# Reshaping a minibinder against SufE

The target is SufE, an Fe-S metabolism protein from Verrucomicrobiales. The site is a mostly helical patch where a phenylalanine and several leucines lie among polar and charged side chains, many of them glutamates. An 84-residue minibinder faces it with its first two helices.

Target sequence: MDKRPNKFTELIHFFESLPENERRENLMLFAKKADKWVPDGEINYCIQDIRKDEHCTDEVGIFVNSTNDTISFRVSLGPKVQTLTRAIASILCEISEDEKIDHIQAIKKNDIQRIIGQELVRLRSQTVYYILERMQEALVNLKEK

Starting binder: DRGRYAREYRFAAIRHKQYLAQFREAEDPGERRLLAERVREAQEAIRDAHEGLTDEEKARLRGEGYGYEELKREMREASREVSQ

Folding the sequences together gives this model.
């Protein structure tokens, strides 16, 4: 039984259905949408993990809210964060909205590869998993509370 | 060749659903025009692939949640919604 969010499974299949030019087109559309997932300054998020480390070109903040055993993610992305990273952050926020922790923790690196395609993974392999790892780490910290 | 139409049908149905959702969320007129075109292209692909399906494939696709009668209704609603 597939434990991943249903929205994510559907989105993976969508990207796999695309010709290469439409895949790139859609990644750009998702990258633009990252600004819609910025945290609300008036909300006190359960987790606020803001830092810059060697795996990203600028500061990345991961913000988590939890309600009734479901999760919402928001992300703050510094201006030097690469476009592909913005796309991945936007995708992960969208498919994770109102999802259970276990479903988000079931997401694998291979799922990211299926969305962005092998060529981009080979060119950018260290950075394409960064947001996923940060989000899953945040959820581990949340569950330990 | 035999499984080609079922694969194309399934892929086109997936694209139709996703592009329609993206159209509903998009505010930029240029994005909306592009997404409307992608919705119409997916609809054409659905109809074309459906013509090549065997009865066995149609039954299998219905069991997977890709039944054509429901999809036709969705396509009619989508066409009204994305019309310029």
């Amino acid at each position: 039984m597939d434990k991943r969010p249903n929205k994510f499974t559907e989105l993976i299949h969508f990207f796999e259905s695309l010709p290469e030019n439409e895949r790139r087109e859609n990644l750009m559309l998702f990258a633009k949408k990252a600004d819609k997932w910025v945290p609300d300054g008036e909300i006190n998020y359960c987790i606020q993990d803001i830092r810059k480390d060697e795996h990203c070109t600028d500061e990345v903040g991961i913000f988590v809210n939890s309600t009734n055993d479901t999760i919402s993610f928001r992300v703050s992305l510094g201006p030097k964060v690469q476009t592909l990273t913005r796309a991945i952050a936007s995708i992960l926020c969208e498919i994770s909205e109102d999802e259970k922790i276990d479903h988000i923790q079931a997401i694998k690196k291979n799922d990211i590869q299926r969305i962005i395609g092998q060529e981009l993974v080979r060119l950018r392999s260290q950075t394409v998993y960064y947001i996923l790892e940060r989000m899953q780490e945040a959820l581990v910290n949340l569950k330990e509370k | 060749d035999r499984g080609r139409y079922a694969r194309e049908y399934r892929f086109a149905a997936i694209r139709h659903k996703q592009y329609l959702a993206q159209f509903r969320e998009a505010e930029d007129p240029g994005e909306r025009r592009l997404l409307a075109e992608r919705v119409r292209e997916a609809q054409e692909a659905i109809r074309d692939a459906h013509e090549g399906l065997t009865d066995e494939e149609k039954a299998r696709l219905r069991g997977e949640g890709y039944g054509y009668e429901e999809l036709k209704r969705e396509m009619r609603e989508a066409s009204r919604e994305v019309s310029q």

All structures and binding effects described here are predicted by computation, and none is measured. Mutations always refer to the binder, and each design is made from and compared with the running best, initially the starting binder.

## The two contact helices

On helix 2, L34 rests against target E25, while R38 lies along target E22 and forms salt bridges with both glutamates. How would you describe the impact of L34A+R38K on binding?

Negative, the prediction says. Lysine keeps both salt bridges but not the packing, A34 makes no lasting contact, and binder E31 leaves target L29. Charge alone seems insufficient here, though either mutation could be responsible.

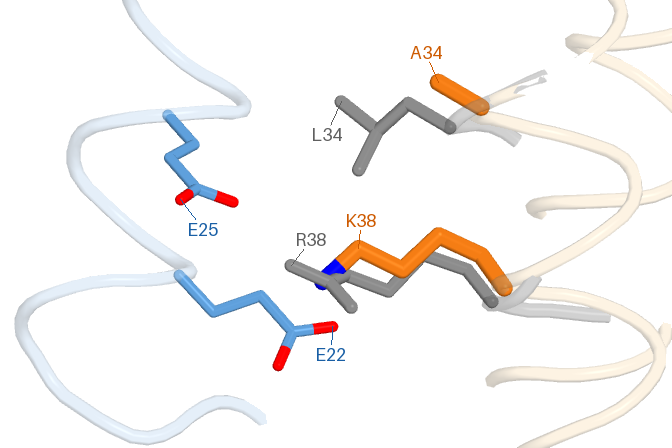
L34A+R38K beside target E22 and E25, with old side chains gray, new ones orange and target residues blue. The close-ups each come from a single predicted structure, whose polar contacts are dashed; the text counts only contacts that most of the models share.

On helix 1, K17 pairs with target E10, and Y19 touches target F14 while hydrogen-bonding to E22 and N26. What is your best estimate: does K17G+Y19N strengthen, weaken or preserve binding?

Weakens it greatly, by this estimate. No reliable bound arrangement emerges. Glycine cannot form the salt bridge and tends to loosen helices, while asparagine probably lacks tyrosine's reach.

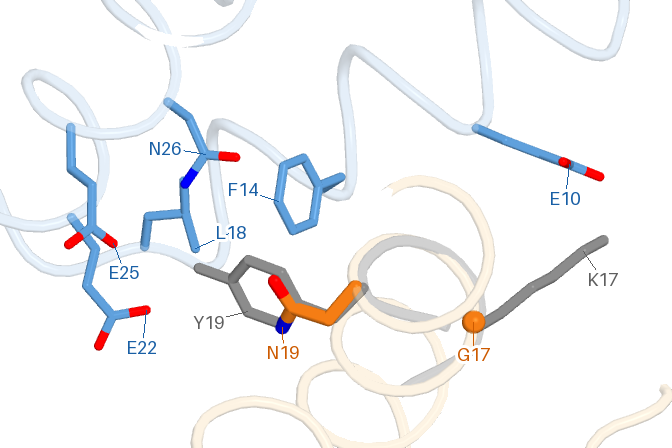
K17G+Y19N laid onto the earlier pose, near target E10, F14, E22 and N26.

Binder R15 lies against target F14 and L18, two positions from K17 and its bridge to target E10. Does R15S+K17R leave binding intact?

No, it impairs predicted binding. S15 reaches only F14, and R17 just grazes E10. Binder F11 gains a contact with target F14 and binder Y66 a hydrogen bond to E10, but these apparently fail to compensate.

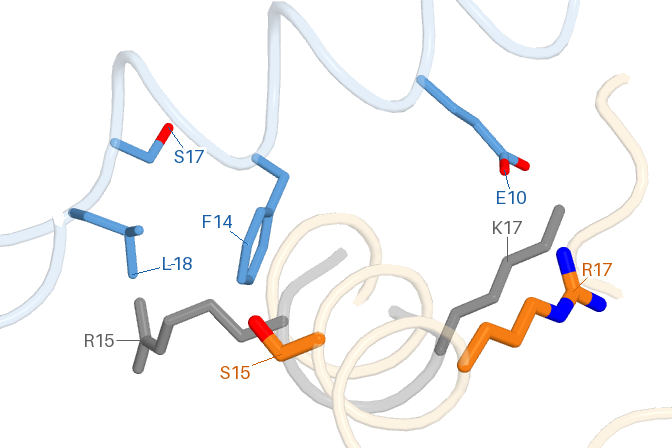
R15S+K17R with target E10, F14, S17 and L18.

Earlier in helix 1, F11 touches target S17, and I14 covers target H13 and F14. What impact does F11Y+I14L have?

Negligible, most likely, so the running best stays. In the model, Y11 adds H13, L14 trades F14 for E10, and binder R15 gains a hydrogen bond to S17. This pair of similar replacements seems to rearrange contacts without net benefit.

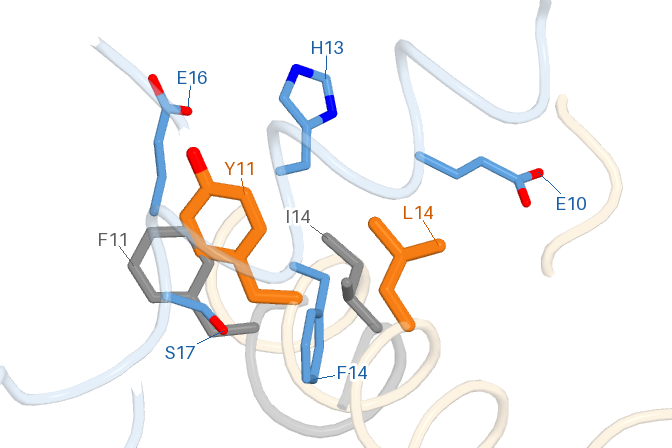
F11Y+I14L with target E10, H13, F14 and S17.

Binder R15 and Q18 both lean on target F14, with R15 also reaching target L18. Would you expect R15Y+Q18Y to strengthen, weaken or preserve binding?

Weaken it severely, by this estimate. The binder can no longer be placed with confidence. Two rigid rings may crowd the space around F14, although their effects cannot be separated.

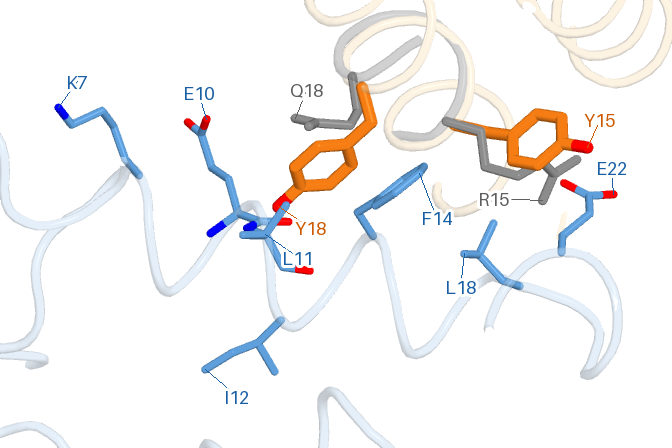
R15Y+Q18Y laid onto the earlier pose, near target E10, L11, F14 and L18.

Does K17V, changing only the lysine that pairs with target E10, leave binding intact?

No, predicted binding falls sharply. Valine finds no stable partner. Binder I14 gains target S17, but binder R15, E25 and E31 lose target F14, K33 and L29, respectively. The salt bridge may help position the whole binder, and valine is also a poor helix former.

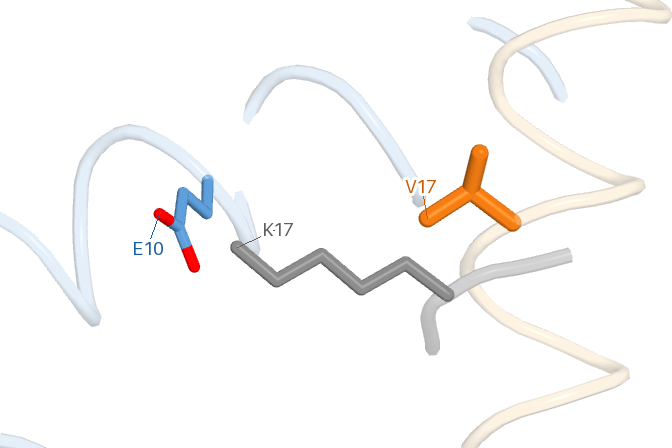
K17V beside target E10.

Binder R15 contacts target F14 and L18, and binder Y19 spans target F14, E22 and N26. How would you describe the impact of R15K+Y19W?

Strongly negative, in the prediction, with no trustworthy complex. Lysine retains the charge, but tryptophan is bulkier than tyrosine and lacks its hydroxyl, which could spoil the hydrogen bonding. Neither mutation is isolated here.

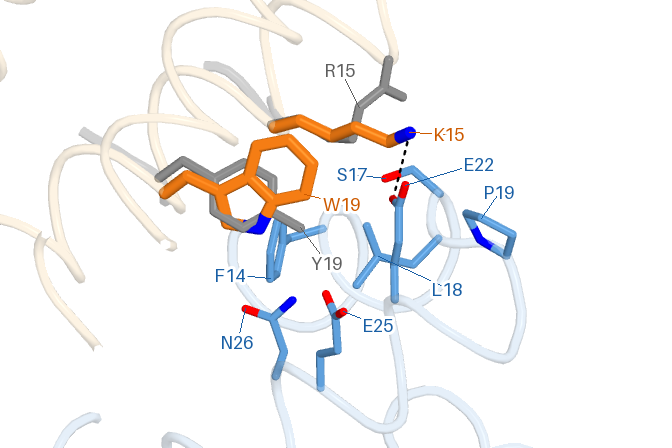
R15K+Y19W with target F14, L18, E22 and N26.

## Away from the contact face

Neither E57 in helix 3 nor Y66 in a loop is in regular contact with the target. Could you estimate whether E57D+Y66F strengthens, weakens or preserves binding?

Strengthens, by this estimate, and both mutations enter the running best. The shorter acid and the ring without its hydroxyl still form no lasting target contacts, so contacts do not explain the gain.

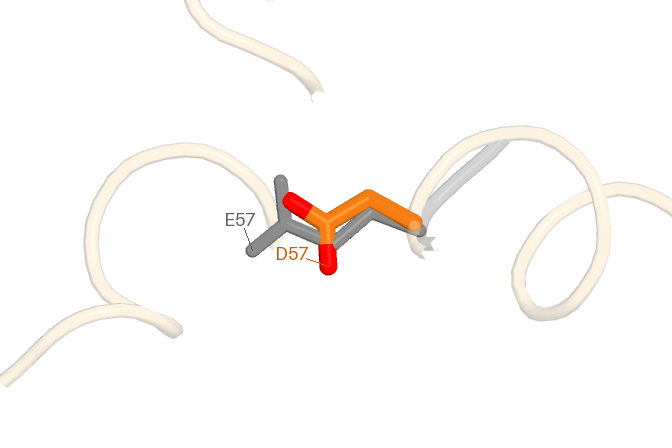
E57D, with the old binder laid onto the new pose and no target residue near enough to draw.

## Around target F14 and its polar rim

In this running best, R15 touches target F14, S17 and L18 and hydrogen-bonds to the S17 backbone. Does R15V leave binding intact?

No, it badly impairs modelled binding, and the binder's placement becomes uncertain. A short, branched, nonpolar side chain probably fits poorly where arginine supplies both reach and a hydrogen bond.

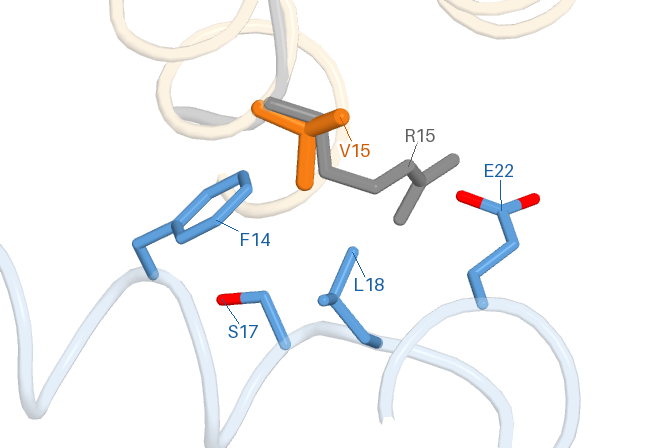
R15V with target F14, S17, L18 and E22.

Further along helix 1, Q22 hydrogen-bonds to target N26. What is the impact of Q22M?

Positive, according to the prediction, and it joins E57D+Y66F in the running best. Methionine gives up the hydrogen bond and settles against target F14. Covering that aromatic ring with a flexible, nonpolar chain is plausibly worth more than a bond for which water competes.

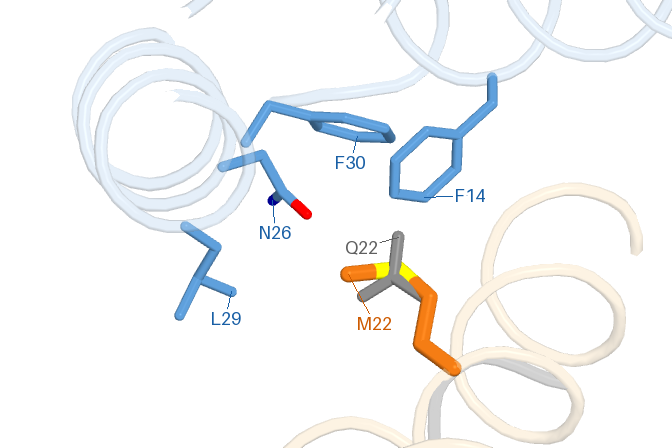
Q22M with target F14, N26, L29 and F30.

The ring of binder F11 rests on target S17. By your best estimate, does F11L strengthen, weaken or preserve binding?

Weakens, by this estimate. Leucine still touches S17, while binder Y19 adds packing against target N26 and binder E25 pairs with target K36. These contacts do not account for the loss, though a flat ring may cover this edge better.

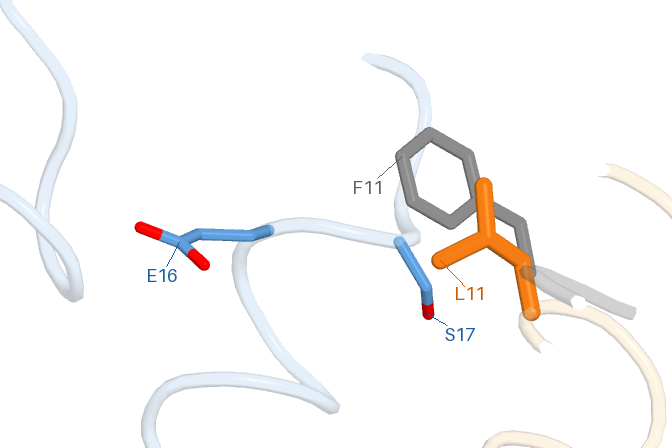
F11L beside target E16 and S17.

On helix 2, L34 touches target E25 and R38 forms a salt bridge with it. Does binding hold up under L34S+R38L?

No, it is predicted to suffer greatly. S34 loses contact, L38 only brushes target E22, and helix 1 sheds contacts, including that of M22 with target F14. Removing a positive charge beside two glutamates may explain why this design fares worse than L34A+R38K does against its own parent.

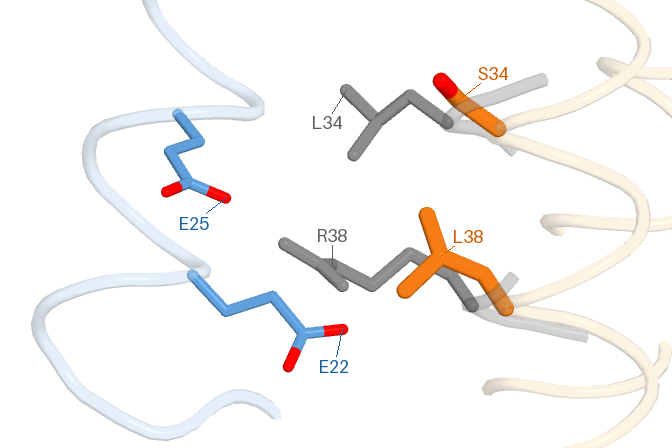
L34S+R38L beside target E22 and E25.

Binder Y19 now touches target F14 and L18 and hydrogen-bonds to E22 and N26, while binder M22 also meets F14. How would you describe the impact of Y19Q+M22I?

Very negative, as computed. I22 reaches target F14, L29 and F30, and helix 2 gains contacts, but Q19 loses L18 and E22, and binder R15 loses its bond to the target backbone. The missing tyrosine may outweigh the extra packing, although isoleucine could share the blame.

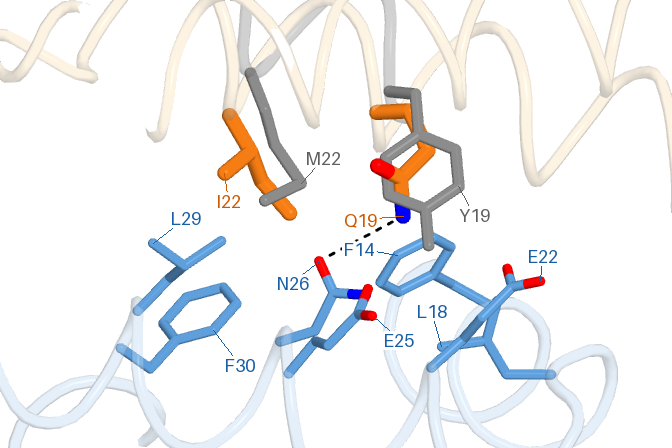
Y19Q+M22I with target F14, L18, E22, N26, L29 and F30.

Binder Q18 sits against target F14. Would you estimate that Q18L strengthens, weakens or preserves binding?

Weakens, by this estimate. Leucine touches more of the target, meeting E10, L11 and F14. However, binder I14 loses target H13, and binder R15 exchanges its bond to the target S17 backbone for another to that residue. The branched side chain may nudge the helix from its preferred position.

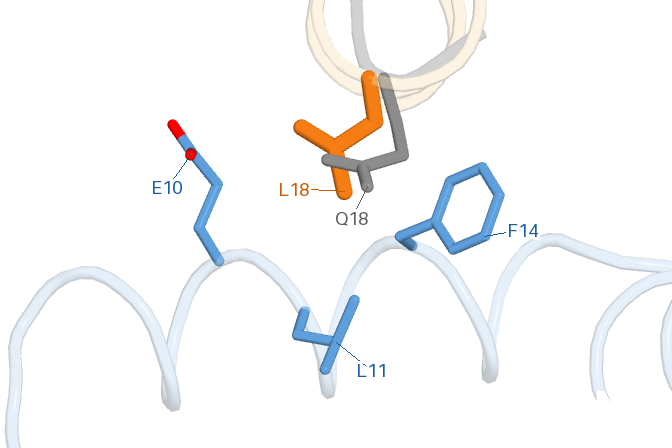
Q18L with target E10, L11 and F14.

Binder R15 holds the backbone of target S17 and lies against S17 and L18. Does R15F leave binding intact?

No, the predicted loss is large, and no convincing bound structure remains. Phenylalanine has bulk but no charge or side-chain hydrogen bond donor. Together with R15V, this suggests that nonpolar surface cannot stand in for arginine.

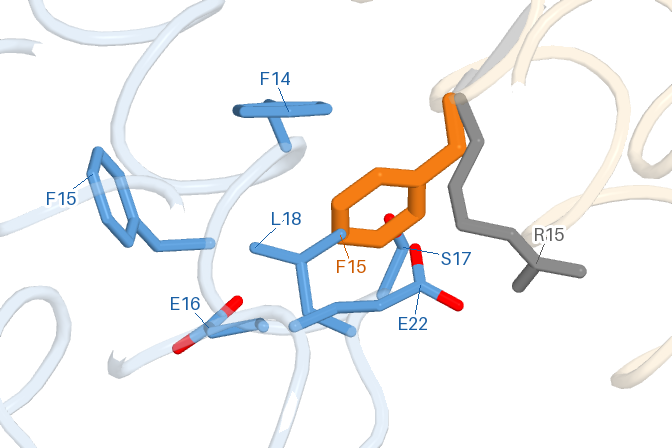
R15F laid onto the earlier pose, near target F14, S17, L18 and E22.

Binder I14 covers target H13 and F14, next to R15 and its bond to the target S17 backbone. What impact does I14V+R15K have?

Negative, in the model. V14 loses H13. K15 touches target F14, S17 and L18 and gains a salt bridge with E22, but lacks the backbone bond. Either loss could matter. Since lysine permits a complex here, tryptophan looks the likelier cause of the collapse in R15K+Y19W, though the backgrounds differ.

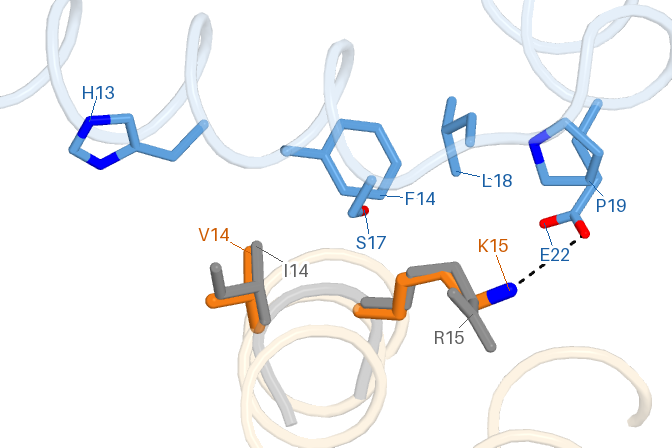
I14V+R15K with target H13, F14, S17, L18 and E22.

Binder Y19 combines packing against target F14 and L18 with hydrogen bonds to E22 and N26. Could you estimate whether Y19L strengthens, weakens or preserves binding?

Weakens it drastically, by this estimate, leaving no dependable placement. Leucine is nonpolar but offers neither ring nor hydroxyl. The position seems to need both, consistent with the poor showing of the designs carrying asparagine, tryptophan or glutamine there.

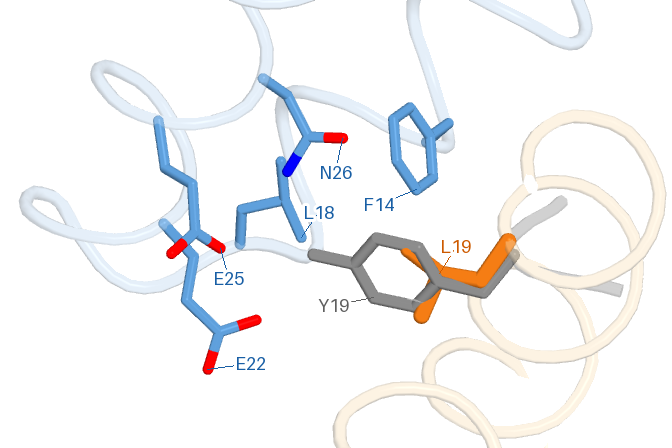
Y19L with target F14, L18, E22 and N26.

## The whole interface

The best design overall carries Q22M+E57D+Y66F. It is predicted to bind far better than the starting binder, and its interface is modelled with confidence.

Final binder: DRGRYAREYRFAAIRHKQYLAMFREAEDPGERRLLAERVREAQEAIRDAHEGLTDEDKARLRGEGFGYEELKREMREASREVSQ

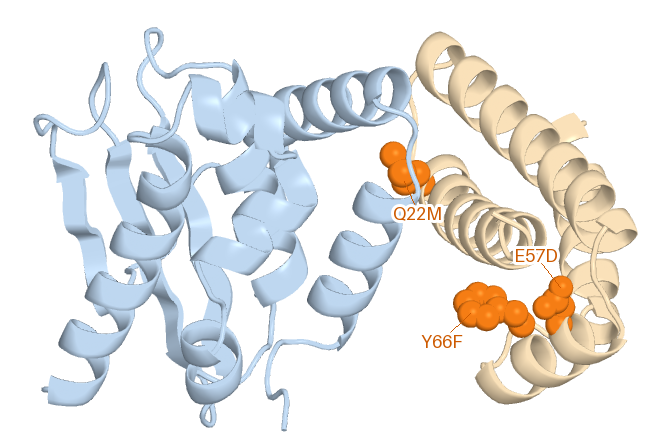
The final complex, with the target pale blue, the binder pale orange and the side chains changed by Q22M+E57D+Y66F as orange spheres.

What does this target want from a binder?

The predictions favor a helix that surrounds target F14 and secures the polar groups around it. Binder I14, Q18, Y19 and M22 cover the ring, with methionine preferred to glutamine at 22. Single mutations most strongly support tyrosine at 19, for packing and hydrogen bonds to target E22 and N26, arginine at 15, for the target S17 backbone, and lysine at 17, for target E10. An aromatic residue is favored at 11. On helix 2, leucine at 34 and arginine at 38 suit target E25, though they are tested only together, as are the favorable D57 and F66 outside the interface.

The predictions argue against nonpolar replacements at binder positions 15, 17 and 18, against exchanging Y19, and against trimming the helix 2 pair. Additional contacts do not appear to help when they come at the expense of these anchors.